Biochemist: The target is a pyridoxamine 5'-phosphate oxidase family protein from a Thorarchaeota archaeon, possibly just one domain of it.

Target: MTEERVADGQRLVDIEAELRDRLMKLVENQLVGVLSTTSEGEPYSCLVSFWFTENLENLVFATKRARLKYRKMMQNPNVSLIIDDRKNRPDDFQRVISATVMGTARDTEGELRKRYMEALLERHPYLSEFVRAPDTAIIEVSVKRIYIVADFEDVTTVTPGRDNS

Starting 63-residue minibinder: MTPEEIKEKVKEILGEKSGEELIEALKKLIKENDAEAVFDALTELGAEHAQELVNEILRSMQQ

Computed backbone of the complex, before any changes:
């Protein structure tokens, strides 16, 4: 039995419409995800509150520059972030979706930092004390690939538009 | 509050409160302090399903 080949990342507009809708709802409805960093062969994982651009090309979160995750990202910008909607609920939809975002992280400055900070605060207005603190970095993750797992069986890979450059 | 003070407060909340009372106490702490320190404290203190809990708290704050 030959393994089914998985496509090298589809464009967001080219995936099945139902799956695209579920992905967009996932990233809209989940406010925190698990960030994974690695440096010198040691992984580190933690929670971040994020904002995703509408085209899914960039993901943004805030972190204190004194945190281990920040130092790891400055040493190795390759990161992943998991967003999922698992919860114990007794409804008739036993549908679970998760997205693993792969990308590269950078600290932002100037006008880009200001725009990202404003977007974070619009989405998370009650995190203002943390986000506005002078020692807080606003991190951009340039998304390389998104792996989508739905209903425990399906894997779909999305590359959100950067292949067209 | 310092991250150590925040962690101690989270420990008190987790040990003394449940249900809506726990949620409301954590919302206040997140709103008024370094939210990252609260998230880290929840993970470090072994709160089950910390990601789901934090999502629930933040989602309820948007209401």
């Amino acid at each position: 039995m030959t393994e089914e080949r998985v496509a090298d990342g589809q464009r967001l507009v080219d995936i099945e419409a139902e799956l695209r809708d579920r992905l967009m709802k996932l990233v809209e409805n989940q406010l925190v995800g698990v960030l994974s960093t690695t440096s010198e062969g040691e992984p580190y994982s933690c929670l971040v509150s994020f904002w995703f651009t509408e085209n899914l090309e960039n993901l943004v979160f805030a972190t204190k520059r004194a945190r281990l995750k920040y130092r790891k990202m400055m040493q190795n910008p390759n990161v992943s972030l998991i967003i999922d909607d698992r919860k114990n609920r007794p409804d008739d939809f036993q549908r679970v979706i998760s997205a693993t975002v792969m990308g590269t992280a950078r600290d932002t400055e100037g006008e880009l930092r200001k725009r990202y900070m404003e977007a974070l605060l619009e989405r998370h207005p009650y995190l203002s004390e943390f986000v506005r603190a002078p020692d807080t970095a606003i991190i951009e993750v340039s998304v390389k690939r998104i792996y989508i797992v739905a209903d425990f069986e399906d894997v779909t890979t999305v590359t959100p538009g950067r292949d067209n450059s | 509050m310092t991250p150590e003070e925040i962690k101690e407060k989270v420990k008190e909340i987790l040990g003394e409160k449940s249900g809506e009372e726990l949620i409301e106490a954590l919302k206040k702490l997140i709103k008024e302090n370094d939210a990252e320190a609260v998230f880290d404290a929840l993970t470090e203190l072994g709160a089950e399903h910390a990601q789901e809990l934090v999502n629930e708290i933040l989602r309820s704050m948007q209401q």

What is the site like?

Structural biologist: It spans strands, helices and loops. The target offers hydrophobic residues, including L31, V32, L47, Y126, L127 and F130, and a basic patch of K64, R67 and K69. The binder meets it mainly with helices 3 and 4. All structures and outcomes here are computed, and none is measured.

Biochemist: We call the best design so far the template. Would swapping it for the H49N+E52D variant improve our hit?

Structural biologist: Yes, a predicted improvement, and both replacements enter the template. In a binder loop, H49 has no steady partner, whereas N49 hydrogen-bonds to the target's N88. On helix 4, D52 only grazes the target's R86, K87 and N88, as E52 does. The new bond may explain the gain, but neither replacement is tested alone.

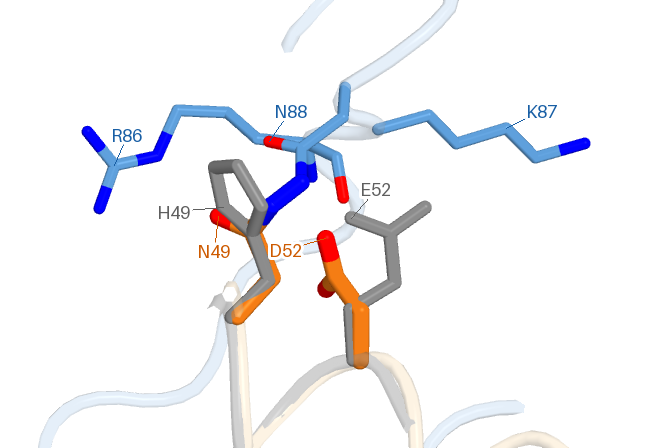
H49N+E52D near the target's R86, K87 and N88, with old side chains gray, new ones orange and target residues blue. Each close-up shows one of several predicted models, with close polar atoms joined by dashes; some don't hold up in repeat predictions, and the text doesn't count them.

Biochemist: Any binding benefit from E36W+Q51F?

Structural biologist: None, it's a large predicted liability. E36, on helix 3, forms salt bridges with the target's R67 and K69 and hydrogen-bonds to T63 and the K64 backbone. Q51, on helix 4, rests against the target's L47. The variant cannot be placed reliably. Tryptophan cannot supply those salt bridges, though F51 may share the blame.

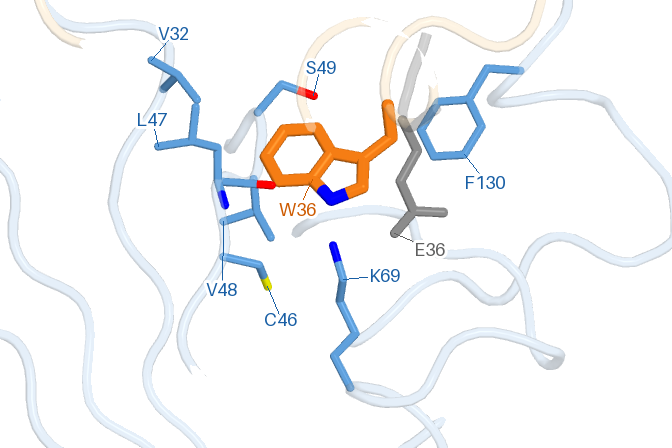
E36W laid onto the earlier pose, near the target's L47, K69 and F130.

Biochemist: Suppose E36K were present. Would this become a poorer binder?

Structural biologist: Yes, a far poorer one in the prediction, with no dependable placement. This round isolates position 36. A positive charge replaces the carboxylate between the target's R67 and K69, presumably turning attraction into repulsion.

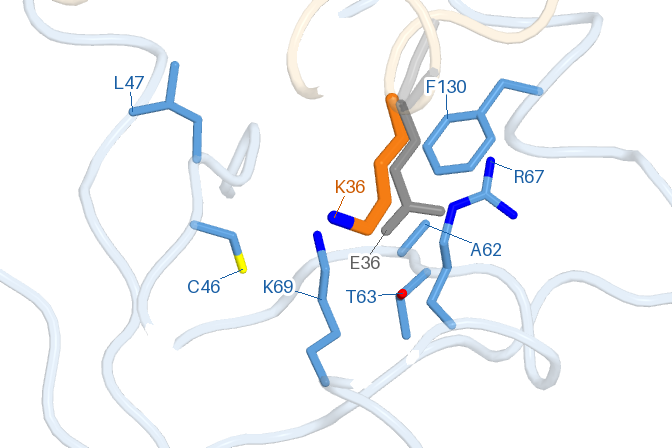
E36K laid onto the earlier pose, near the target's T63, R67 and K69.

Biochemist: Tell me what E36Y+Q62Y does to affinity.

Structural biologist: It lowers predicted affinity, and the pose is uncertain. Tyrosine lacks the charge of E36. At the end of helix 4, the replacement also removes a glutamine that touches the target's L31 and hydrogen-bonds to the R123 backbone. Either loss could matter.

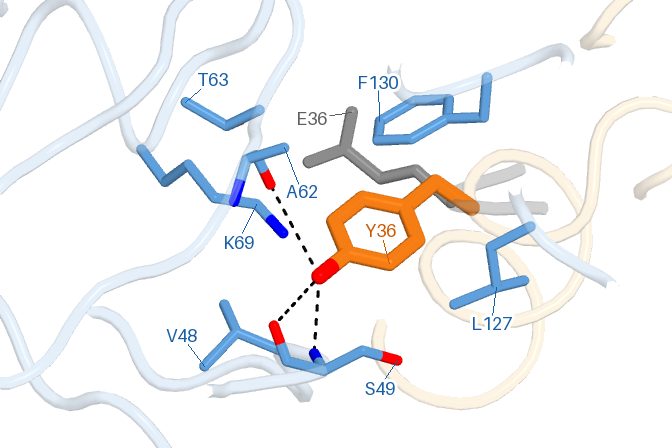
E36Y beside the target's T63, K69 and F130.

Biochemist: Verdict on P3F?

Structural biologist: Predicted neutral, so the template stays. P3, on helix 1, only brushes the target's R67, and F3 finds no lasting contact. A large hydrophobic ring probably adds little without a surface to cover.

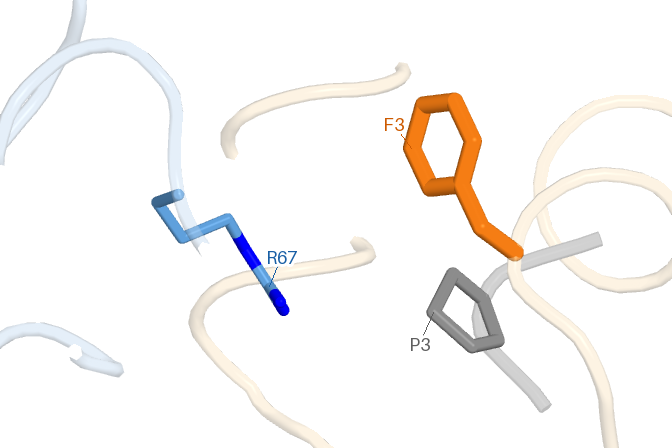
P3F with the target's R67.

Biochemist: What's your best estimate of whether V54L strengthens, weakens or preserves binding?

Structural biologist: Strengthens, by this estimate, and L54 joins the template. Both side chains reach from helix 4 to the target's V32 and L47, but the longer leucine probably fills that hydrophobic space better. Elsewhere, the binder's F39, D52 and L58 gain contacts with the target's L127, K87 and V32, respectively.

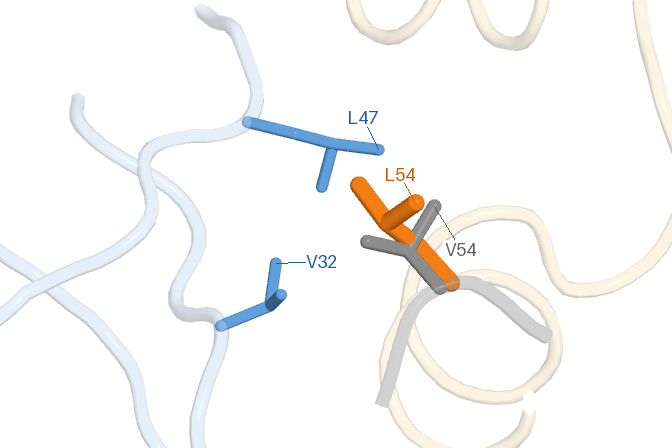
V54L against the target's V32 and L47.

Biochemist: Would trading the template for the I30L variant be an improvement?

Structural biologist: No, a predicted setback. I30, on helix 2, skims the target's Y126 and L127, while L30 skims only Y126. The binder's K31 gains contact with Y126, but its L58 and Q62 lose theirs, and its F39 leaves the target's L127. Isoleucine's shape may help position the residues that make the interface.

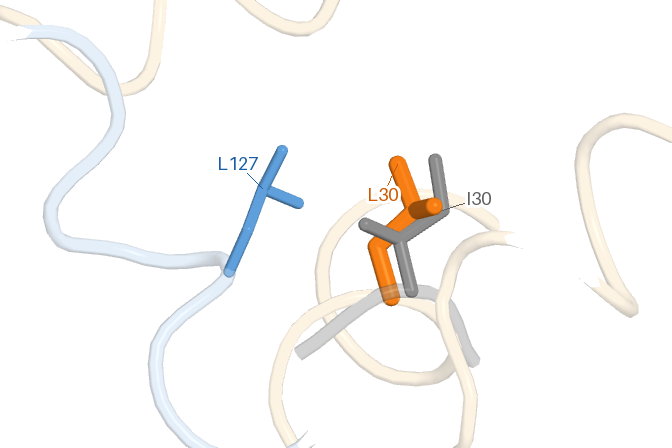
I30L near the target's L127.

Biochemist: Does A35V+F39K bring any binding benefit?

Structural biologist: None, it's a severe predicted liability, with no trustworthy pose. On helix 3, A35 sits against the target's F130, and F39 against S49 and L127. Lysine would put a charge where a ring meets a partly hydrophobic surface, and valine may crowd F130. This round cannot separate those effects.

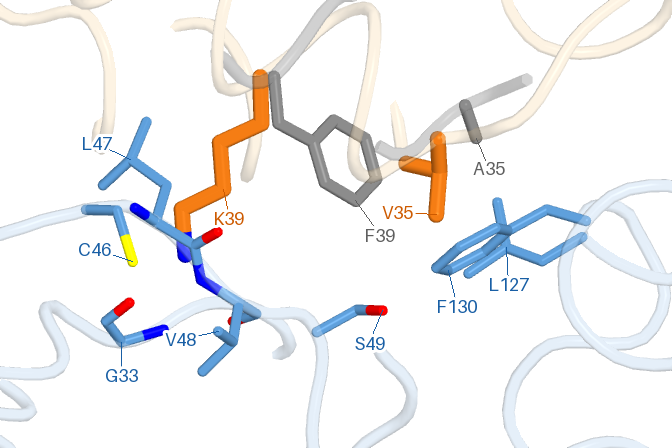
A35V+F39K laid onto the earlier pose, near the target's S49, L127 and F130.

Biochemist: Suppose we had I30W. Would the binder be poorer?

Structural biologist: Yes, much poorer as modelled, and its placement is unresolved. Isoleucine's light touch on the target's Y126 and L127 hardly explains that. Since leucine also fares worse, I infer a shape-sensitive spot, where tryptophan may disturb the binder's own packing.

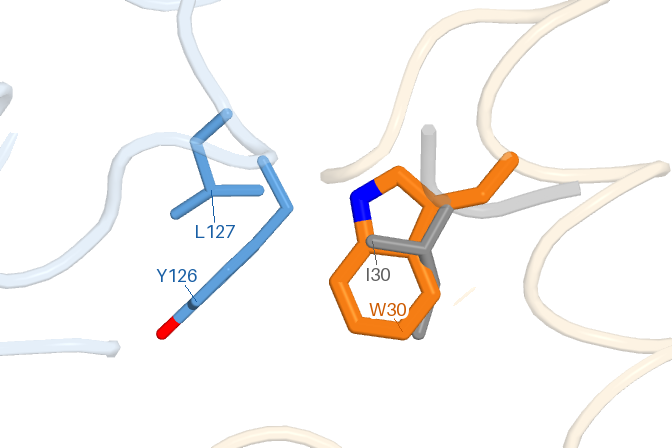
I30W near the target's Y126 and L127.

Biochemist: What does A35Y+L54E do to affinity?

Structural biologist: Lowers it, according to the prediction. Y35 keeps alanine's contact with the target's F130, reaches L127 and hydrogen-bonds to S49. E54 still meets the target's V32 and L47, but placing a charge against them is probably costly. The binder's F39 and Q62 also lose the target's L127 and L31, respectively. Tyrosine's own effect remains unknown.

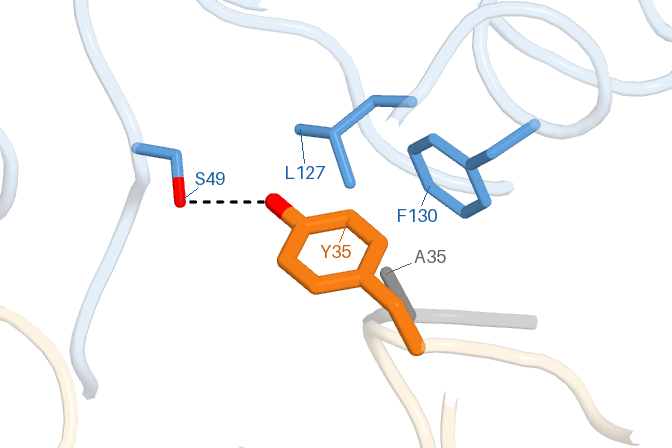
A35Y among the target's S49, L127 and F130.

Biochemist: Your verdict on D34I+A35V?

Structural biologist: Detrimental in the prediction. D34, in the loop before helix 3, has a salt bridge with the target's R67, whereas I34 has no stable partner. V35 touches the target's L127 instead of F130, and the binder's F39 shifts from L127 to L47 and V48. The lost bridge and the shifted packing could both contribute.

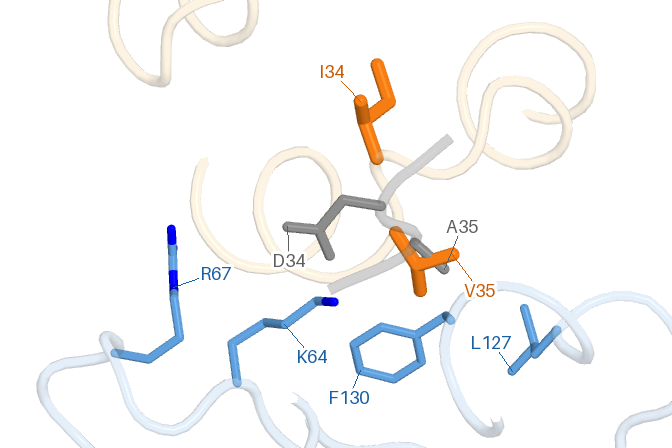
D34I+A35V near the target's K64, R67, L127 and F130.

Biochemist: Would you estimate that D34S strengthens, weakens or preserves binding?

Structural biologist: Weakens, by this estimate. Serine gives up the salt bridge and merely grazes the target's R67 and F130. The binder's A35, F39 and Q62 lose hydrophobic contacts too. With position 34 isolated, it appears that being small and polar is no substitute for the negative charge.

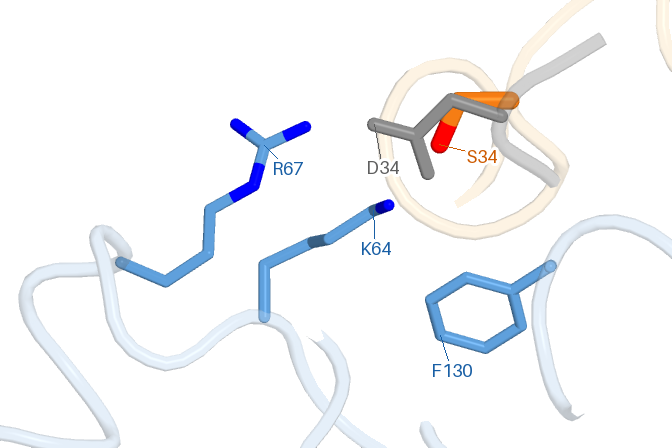
D34S near the target's K64, R67 and F130.

Biochemist: Would the N33W+E36L variant improve on the template?

Structural biologist: No, a major predicted setback, without a credible pose. The binder's loop residue N33 makes only glancing contact with the target's E129 and F130, so tryptophan's effect is hard to judge. Leucine is roughly glutamate's size but cannot reproduce its salt bridges or side-chain hydrogen bonds, a likely cause.

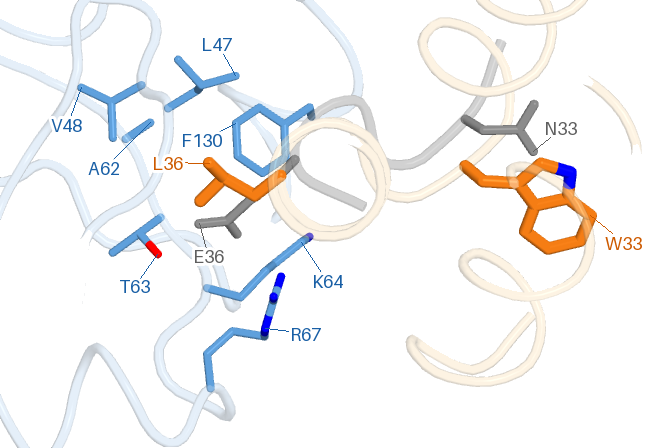
N33W+E36L near the target's T63, K64, R67 and F130.

Biochemist: Is there any binding benefit from A35M+E36A?

Structural biologist: None, it's a heavy predicted liability, and the complex is again uncertain. Methionine adds bulk where alanine meets the target's F130, while A36 leaves R67 and K69 without the glutamate. Every variant lacking E36 so far fares worse, which points to that loss without clearing methionine.

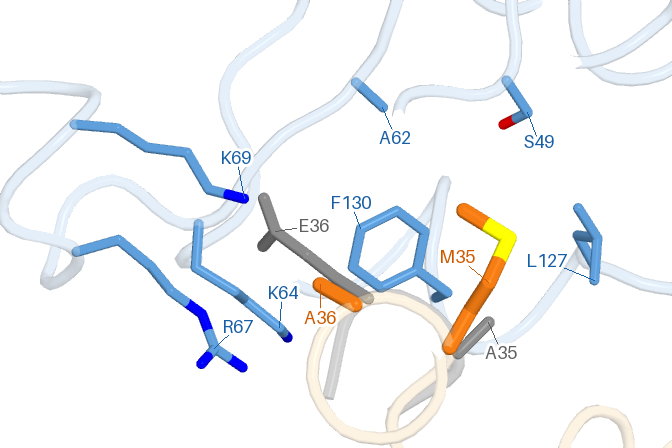
A35M+E36A near the target's R67, K69 and F130.

Biochemist: With N55Q present, would this be a poorer binder?

Structural biologist: No, a better one in the prediction, and Q55 goes into the template. From helix 4, N55 hydrogen-bonds to the target's Q30 and the backbone of L31 and V32. Q55 keeps those backbone bonds, adds one to N29, and lies against Q30 and L31. Its extra reach seems to outweigh the losses, which include hydrogen bonds from the binder's N55 and R59 to Q30 and from its Q51 to the V32 backbone.

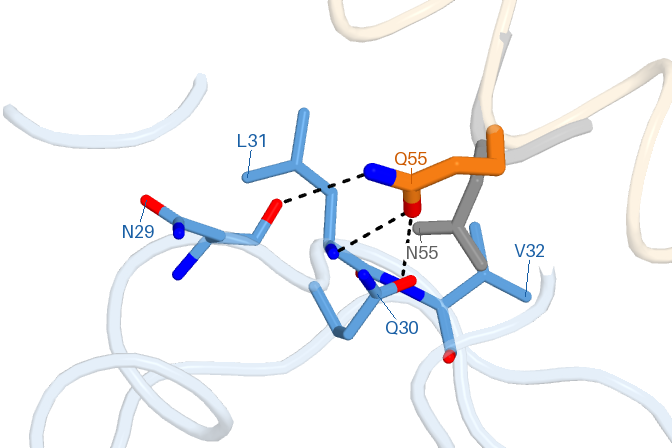
N55Q alongside the target's N29, Q30, L31 and V32.

Biochemist: Tell me how Q62N affects affinity.

Structural biologist: It leaves predicted affinity about unchanged, so Q62 stays. The shorter asparagine still touches the target's Y126 but loses L31 and the hydrogen bond to the R123 backbone. Those contacts may contribute little at this end of the helix.

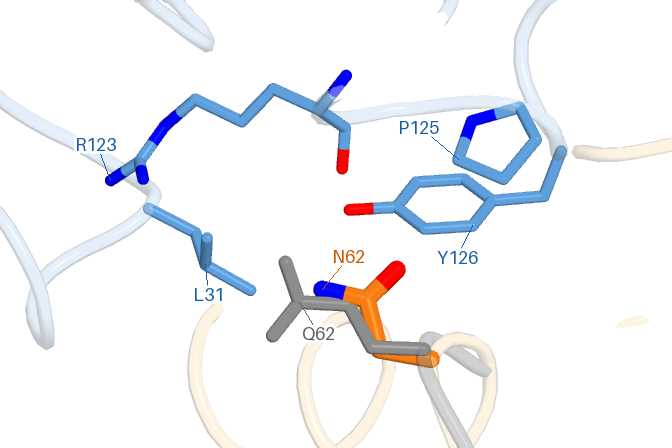
Q62N near the target's L31, R123 and Y126.

Biochemist: And the verdict on A50P+Q51R?

Structural biologist: Predicted beneficial, and both are kept. At the start of helix 4, where proline is often tolerated, P50 just brushes the target's L47, as alanine does. R51 keeps glutamine's contact with L47 and adds the target's V32, a salt bridge with D84, and hydrogen bonds to the D84 and R86 backbone. The binder's F39 also regains the target's L127, lost with N55Q. Arginine's long stem and charged tip plausibly suit this mixed surface, though proline may help too.

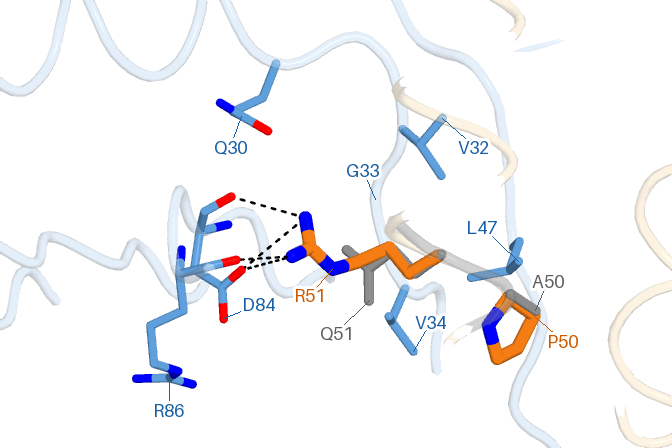
A50P+Q51R near the target's V32, L47, D84 and R86.

Biochemist: Which design is best overall?

Structural biologist: The one carrying H49N+A50P+Q51R+E52D+V54L+N55Q. It is predicted to be far better than the start, with a confidently modelled interface.

Final design: MTPEEIKEKVKEILGEKSGEELIEALKKLIKENDAEAVFDALTELGAENPRDLLQEILRSMQQ

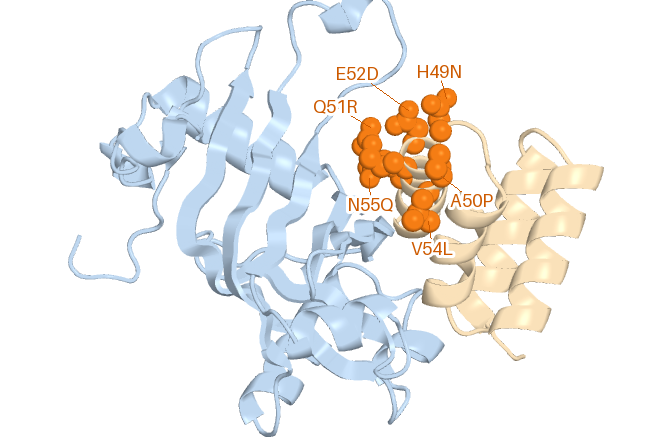
The final complex, with the target pale blue, the binder pale orange and side chains that differ from the start as orange spheres.

Biochemist: So what does this target want from a binder?

Structural biologist: The predictions favor acidic residues facing its basic patch: E36 above all, and D34 against the target's R67, with the binder's D40 also reaching K69. They favor hydrophobic partners nearby, with L54 against the target's V32 and L47. The best design also keeps A35 against the target's F130 and F39 against L127, though neither position is tested alone.

Along helix 4, they favor long polar side chains that reach the target's backbone: Q55 at N29, L31 and V32, and R51, introduced with P50, at D84 and R86. Binder positions 3 and 62 tolerate phenylalanine and asparagine, respectively, without gain.

The predictions argue against removing the charge at binder position 34 or 36, reversing it at 36, or exchanging I30 for leucine or tryptophan. Less certainly, since those replacements come in pairs, they discourage charges at the hydrophobic positions 39 and 54.